# A minibinder for an insect cytidine deaminase

The binder covers a patch of cytidine deaminase from Neoptera where helices and a neighbouring loop present hydrophobic side chains, bordered by glutamates. All structures and binding effects described here come from computation, and none from experiment.

Target sequence: MTQVFINGARDDLNVREFQSLDPSIQEIILAATEARKQAYCPYSNFAVGAALRTSDGTIYSGCNIENGAYATCICAERTAAVKAISEGKRDFVACAVVAQQDNGFTTPCGVCRQFLSEFVNGKDIPLYAAKPTNLPLRVLCTSVLQLLPNGFSFANGK

Starting binder sequence: GEEDVLENELSYYLAWARYDLKKMKEGKKVSKEDVLELVKEAYRKAREYVKQNPEKFKGKEERRDKVLKKFKDSLIELYEKAVKENQ

This is the structural model for those sequences.
């Protein structure tokens, strides 16, 4: 299966109102918003929360955790993912990322995009980016493959 | 319009009320008083928003009040369902 979106130009962004989203997606956005409150980000002061829903419906959430040695920092998306994986859950069906920035939406960094792409097993992972404030709430609707269409994968050798 | 903005904001407050209630239930037995306080706070936030933005609803008070009533009814329904499930 090769439904990779190769040319997602910025003018193709799908931004929707919060109320138009399925309640299950609203829930992970709120879980990510709550998780963001625990961010440890003394160096950047840029707090991020994330939530992943696994196929059994369970939500795993996390926040970014910074370190003075930047290579050891863990993004919110990876924090959520490692919690799920450590419990034996690797089938992610949706991801939410919540952070506050002045312009645009915060999406996963390249490391987190690649990390999450490992778990795209023939089925993309929808991803929702939101801000913790500023009503009415707008939500960027995208996916792991849209954000990293040509990422590394041993399975792509097919 | 401004009524659409209020409906969008109230949907967000309702989503938070549902989320907080779910988290409350996952932790332990939830008292009737805890649920009541949760839904009262959600309604208070909605009333506060309307109060802080009077010019947005000038001449549209009837539609505004209908939206607030629907929201209040939704919160009452959430409360009643939660109390029934605890029995």
């Amino acid at each position: 299966m090769t439904q990779v979106f190769i040319n997602g130009a910025r003018d193709d962004l799908n931004v929707r109102e919060f109320q138009s989203l399925d309640p299950s997606i609203q829930e992970i956005i709120l879980a990510a918003t709550e998780a963001r409150k625990q961010a440890y980000c003394p160096y950047s002061n840029f707090a991020v929360g994330a939530a992943l829903r696994t196929s059994d419906g369970t939500i795993y959430s996390g926040c970014n955790i910074e370190n003075g040695a930047y290579a050891t920092c863990i993004c919110a998306e990876r924090t959520a993912a490692v919690k799920a994986i450590s419990e034996g859950k690797r089938d992610f069906v949706a991801c939410a990322v919540v952070a506050q920035q002045d312009n645009g939406f915060t999406t996963p960094c390249g490391v987190c995009r690649q990390f999450l792409s490992e778990f795209v097993n023939g089925k993309d992972i929808p991803l929702y980016a939101a801000k913790p404030t500023n009503l009415p709430l707008r939500v960027l609707c995208t996916s792991v493959l849209q954000l990293l269409p040509n990422g590394f994968s041993f399975a792509n050798g097919k | 319009g401004e009524e659409d903005v209020l409906e969008n904001e109230l949907s967000y407050y309702l989503a938070w009320a549902r989320y907080d209630l779910k988290k409350m239930k996952e932790g332990k037995k939830v008292s009737k008083e805890d649920v009541l306080e949760l839904v009262k706070e959600a309604y208070r936030k909605a009333r506060e928003y309307v109060k802080q933005n009077p010019e947005k609803f000038k001449g549209k008070e009837e539609r505004r009040d209908k939206v607030l009533k629907k929201f209040k009814d939704s919160l009452i329904e959430l409360y009643e369902k939660a109390v029934k499930e605890n029995q």

The 87-residue binder meets the target mainly through its first helix. Binder Tyr12 lies against target Phe18, Leu30, Leu135 and Leu137, while binder Trp16 covers target Leu30 and Thr33. Every replacement below is made in the binder.

## Round 1: Tyr19→Phe, Lys22→His

Will Tyr19→Phe with Lys22→His let the binder engage the target more strongly?

Prediction: No, less strongly.

Without the hydroxyl, the ring at binder position 19 still touches target Leu30 and Ala31 but trades Glu27 for Glu34. Binder His22 offers target Glu27 a hydrogen bond where lysine made a salt bridge. That lost charge pairing may outweigh a new hydrogen bond from binder Asn8 to target Glu17.

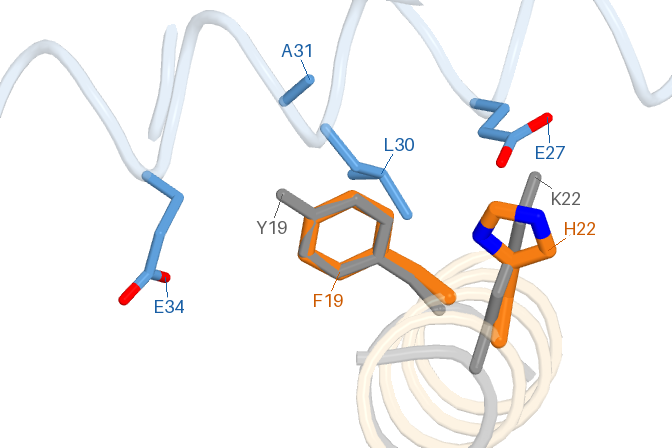
Tyr19→Phe and Lys22→His beside target Glu27, Leu30, Ala31 and Glu34, with old side chains gray, new ones orange and target residues blue. The close-ups each come from a single predicted structure, whose polar contacts are dashed; the text goes by what most predictions agree on, which may be fewer bonds.

## Round 2: Val5→Gln, Asp65→Ile

Do Val5→Gln and Asp65→Ile make this a better binder?

Prediction: Yes, they do.

Binder Val5 grazes target Pro136, and the longer, polar glutamine also brushes target Glu17. Position 65, in the third helix, has no lasting target contact either way. Binder Lys22 now sits near the similarly charged target Arg53. These contacts hardly explain the gain, but both replacements carry forward.

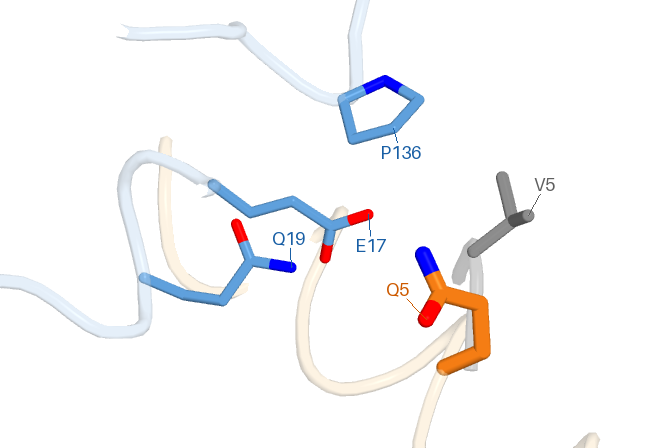
Val5→Gln near target Glu17, Gln19 and Pro136.

## Round 3: Asn8→Thr, Tyr19→Val, Lys22→Asn

How does the variant with Asn8→Thr, Tyr19→Val and Lys22→Asn fare against the target, compared with the running best?

Prediction: It fares far worse.

The binder can no longer be placed reliably. Valine is much smaller than the tyrosine that spans target Glu27, Leu30 and Ala31, and neutral asparagine cannot form a salt bridge with Glu27. Threonine may also disturb the contact with target Gln19. Any of these could contribute.

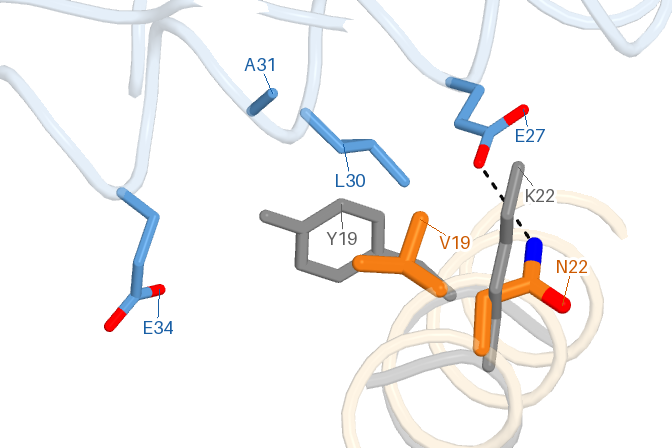
Tyr19→Val and Lys22→Asn with target Glu27, Leu30, Ala31 and Glu34.

## Round 4: Glu9→Met, Tyr13→Lys

With Glu9→Met and Tyr13→Lys, is binding tightened or loosened?

Prediction: Greatly loosened, by the look of it.

In the running best, binder Glu9 and Tyr13 rest against the target loop, at Pro136 and Leu135 respectively. The variant has no trustworthy placement. A charged lysine may cover leucine poorly compared with an aromatic ring, though the methionine could share the blame.

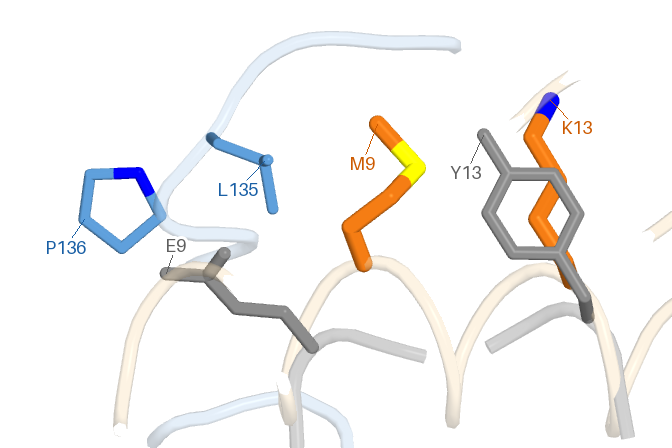
Glu9→Met and Tyr13→Lys by target Leu135 and Pro136.

## Round 5: Gln5→Glu, Ser11→Asp, Ala15→Met

Is the variant with Gln5→Glu, Ser11→Asp and Ala15→Met going to bind worse?

Prediction: Yes, much worse.

Again the binding position becomes uncertain. Binder Ala15 sits against target Phe18, where methionine may not fit. The other replacements put negative charges at positions that skim target Glu17 and Gln19, and Glu17 could repel them.

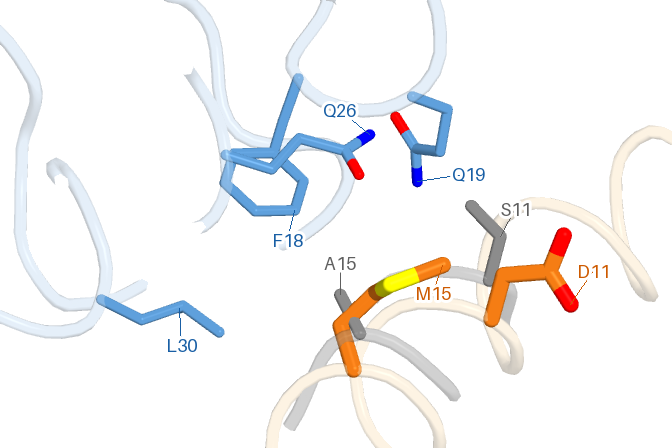
Ala15→Met and Ser11→Asp with target Phe18, Gln19, Gln26 and Leu30.

## Round 6: Asn8→Lys, Lys56→Val

Will Asn8→Lys with Lys56→Val strengthen the binder's hold?

Prediction: Yes, it holds more strongly.

Binder Asn8 touches target Gln19. Lysine keeps that contact, reaches target Pro136 and forms a salt bridge with target Glu17, while binder Tyr12 settles against target Leu30. In a binder loop, Val56 gives up a faint touch on target Leu135. Lysine's length and charge are the likelier benefit, and both replacements are kept.

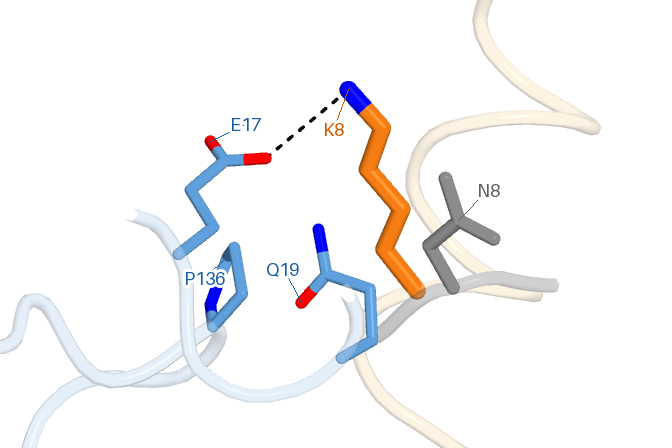
Asn8→Lys among target Glu17, Gln19 and Pro136.

## Round 7: Phe71→Leu, Lys72→Ala

Do Phe71→Leu and Lys72→Ala improve this binder?

Prediction: No, they make it worse.

Neither third-helix position contacts the target steadily, so the effect is presumably indirect. Binder Tyr19 and Lys23 gain polar contacts with target Glu34. However, binder Lys8 leaves target Pro136, and binder Glu9 and Tyr49 leave target Leu135, suggesting a poorer grip on the loop.

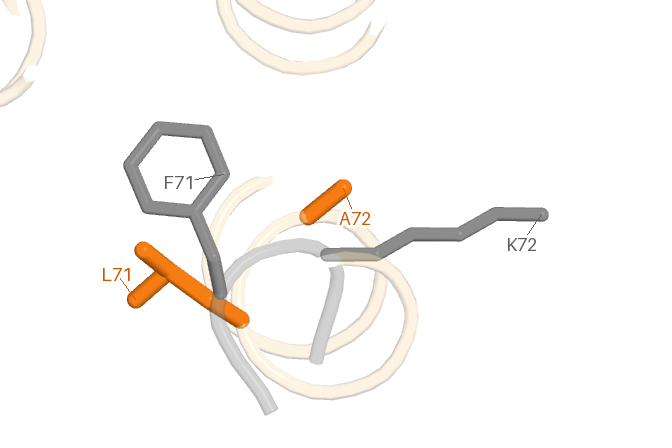
Phe71→Leu and Lys72→Ala, with the old binder laid onto the new pose.

## Round 8: Asp34→Lys, Val56→Lys, Phe71→Leu

How does the variant with Asp34→Lys, Val56→Lys and Phe71→Leu compare with the running best?

Prediction: It fares much worse.

None of these positions holds a target contact before or after, yet binder Tyr12 loses target Leu30. The added positive charge or the smaller side chain at 71 might alter how the helices sit, but the contacts leave so large a drop unexplained.

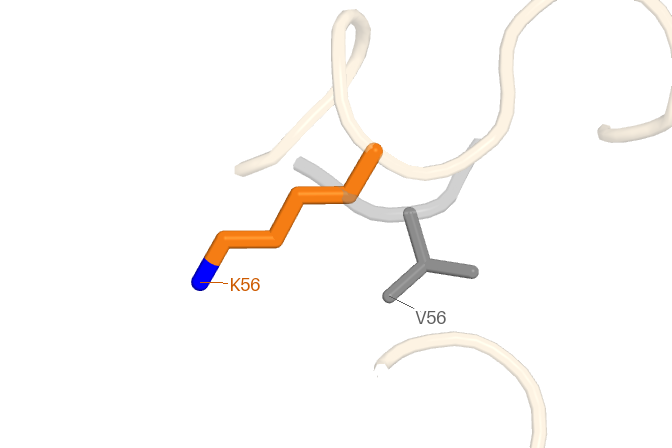
Val56→Lys, with the old binder laid onto the new pose.

## Round 9: Asp20→Leu, Lys72→Gln

Do Asp20→Leu and Lys72→Gln tighten binding or loosen it?

Prediction: They appear to loosen it.

Both positions stay off the target. Binder Arg18 and Tyr19 gain hydrogen bonds to target Gln26 and Glu34 respectively, while binder Tyr49, in the second helix, loses target Leu135. Extra polar contacts apparently do not make up for slipping from the loop.

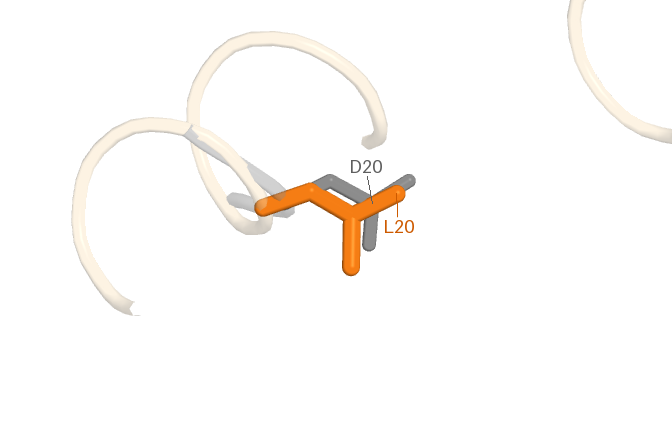
Asp20→Leu, with no target residue close enough to draw.

## Round 10: Lys22→Ser, Tyr49→Phe

Is the variant with Lys22→Ser and Tyr49→Phe going to bind worse?

Prediction: Yes, far worse.

Short, neutral serine reduces the salt bridge with target Glu27 to a hydrogen bond, and binder Phe49 lacks tyrosine's contact with target Leu135. Binder Lys8, Tyr12 and Tyr19 also lose target Pro136, Leu30 and Glu27 respectively. Weakening both ends of the interface may unsettle the whole helix.

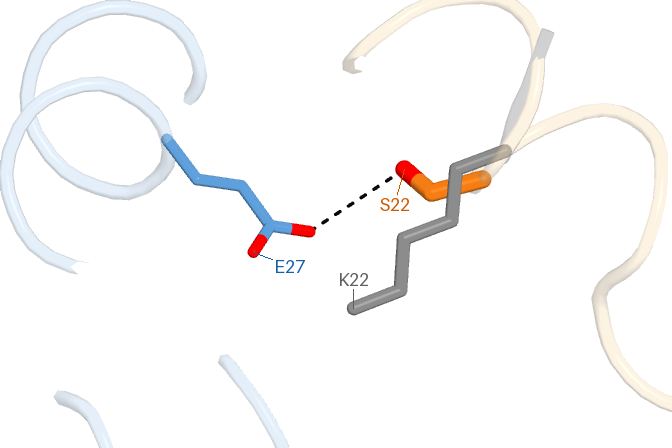
Lys22→Ser beside target Glu27.

## Round 11: Lys25→Met, Phe57→Tyr, Ser74→Lys

Will Lys25→Met, Phe57→Tyr and Ser74→Lys let the binder engage more strongly?

Prediction: Yes, more strongly.

These positions, in the first helix, a loop and the third helix, make no sustained target contact in either form. The interface offers no explanation, though a steadier binder fold is possible. All three join the running best.

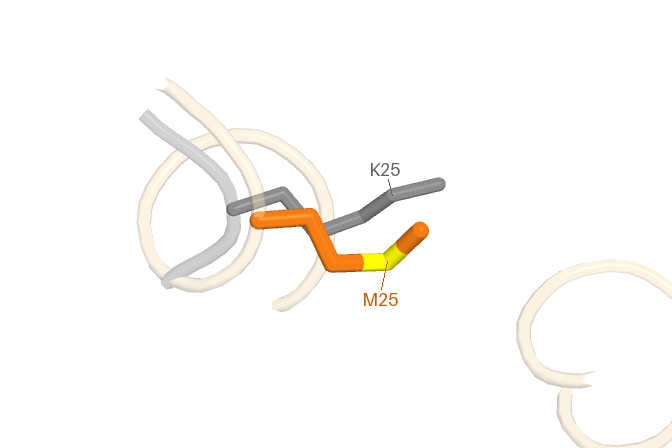
Lys25→Met, with no target residue nearby.

## Round 12: Ser11→Leu, Trp16→Leu

Do Ser11→Leu and Trp16→Leu make a better binder?

Prediction: No, a worse one.

Binder Leu11 meets target Gln19 more fully than serine does. But where the broad tryptophan covers target Leu30 and Thr33, binder Leu16 only grazes Leu30. Binder Lys8 also loses target Pro136. The missing ring probably costs more than Leu11 adds.

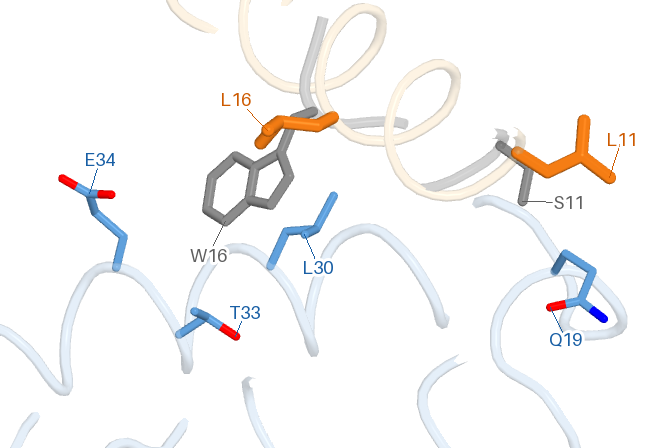
Trp16→Leu and Ser11→Leu with target Gln19, Leu30, Thr33 and Glu34.

## Round 13: Glu9→Leu, Tyr12→Ala

How does the variant with Glu9→Leu and Tyr12→Ala fare against the running best?

Prediction: It fares far worse.

No dependable bound arrangement emerges. Alanine cannot span target Phe18, Leu30, Leu135 and Leu137 as binder Tyr12 does, and likely leaves a central gap. Binder Glu9, which touches target Leu135, changes too, so its role remains unresolved.

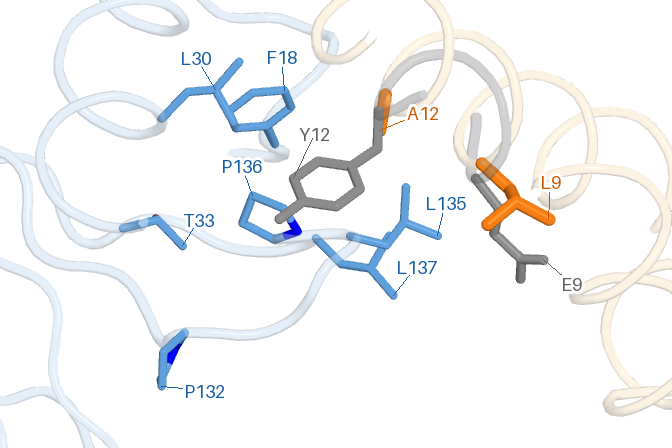
Tyr12→Ala and Glu9→Leu amid target Phe18, Leu30, Leu135, Pro136 and Leu137.

## Round 14: Glu26→Lys, Val35→Ile, Lys72→Ala

With Glu26→Lys, Val35→Ile and Lys72→Ala, is binding tightened or loosened?

Prediction: Seemingly neither.

All three remain clear of the target. Binder Tyr19 gains a hydrogen bond and binder Lys23 a salt bridge to target Glu34, without evident benefit. The running best stays.

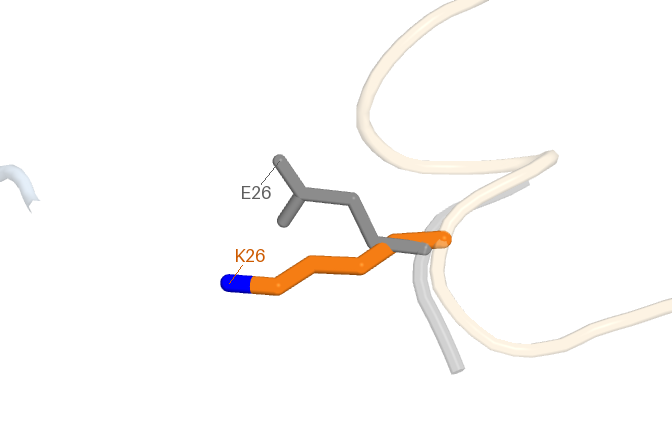
Glu26→Lys, with no target residue in range.

## Round 15: Pro54→Lys, Phe71→Leu

Is the variant with Pro54→Lys and Phe71→Leu going to bind worse?

Prediction: No, about equally.

Neither the loop position nor the helix position engages the target, before or after. Leu71 is tolerated here, so its part in the earlier losses may depend on the surrounding sequence. Neither replacement is kept.

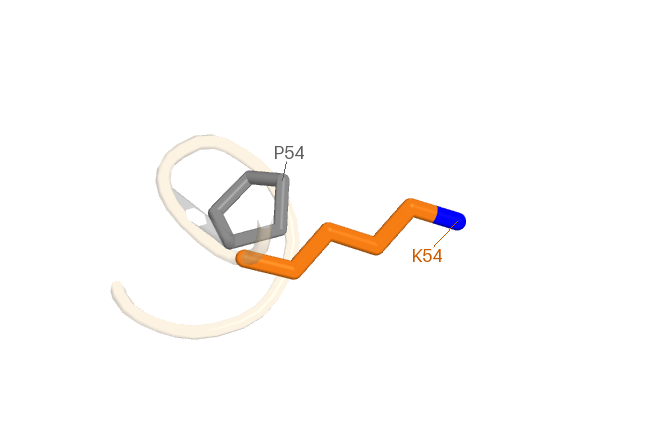
Pro54→Lys, with no target residue close by.

## The overall best design

The design from round 11 is the overall best, predicted to bind far better than the start and with a confidently modelled interface. It carries Val5→Gln, Asn8→Lys, Lys25→Met, Lys56→Val, Phe57→Tyr, Asp65→Ile and Ser74→Lys.

Final binder sequence: GEEDQLEKELSYYLAWARYDLKKMMEGKKVSKEDVLELVKEAYRKAREYVKQNPEVYKGKEERRIKVLKKFKDKLIELYEKAVKENQ

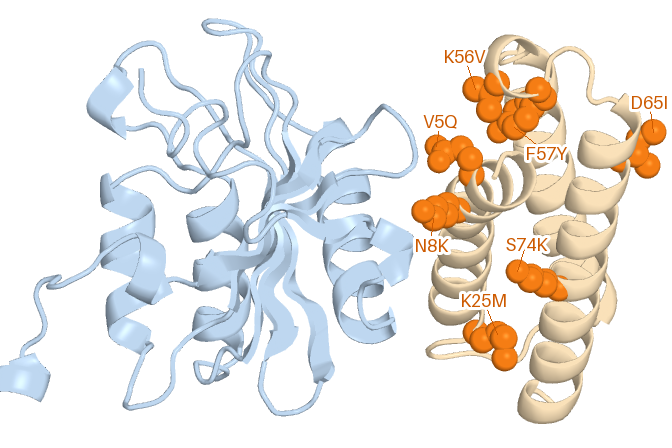
The final complex, with the target pale blue, the binder pale orange and side chains that differ from the start as orange spheres.

## What does this target want from a binder?

The predictions favor a helix that lays aromatic rings across the target's hydrophobic patch: binder Tyr12 at the centre, Trp16 over target Leu30 and Thr33, and Tyr19 over target Leu30 and Ala31. Binder Glu9, Tyr13 and Tyr49 hold target Leu135, and a small side chain at binder position 15 seems to suit target Phe18. At the edges, they favor long, positive side chains, with binder Lys8 reaching target Glu17 and binder Lys22 reaching target Glu27.

They disfavor shrinking the rings, neutralizing position 22, adding acid near target Glu17, or trading contact with the target loop for polar bonds to target Glu34. Every round combines replacements, so these individual preferences remain inferences.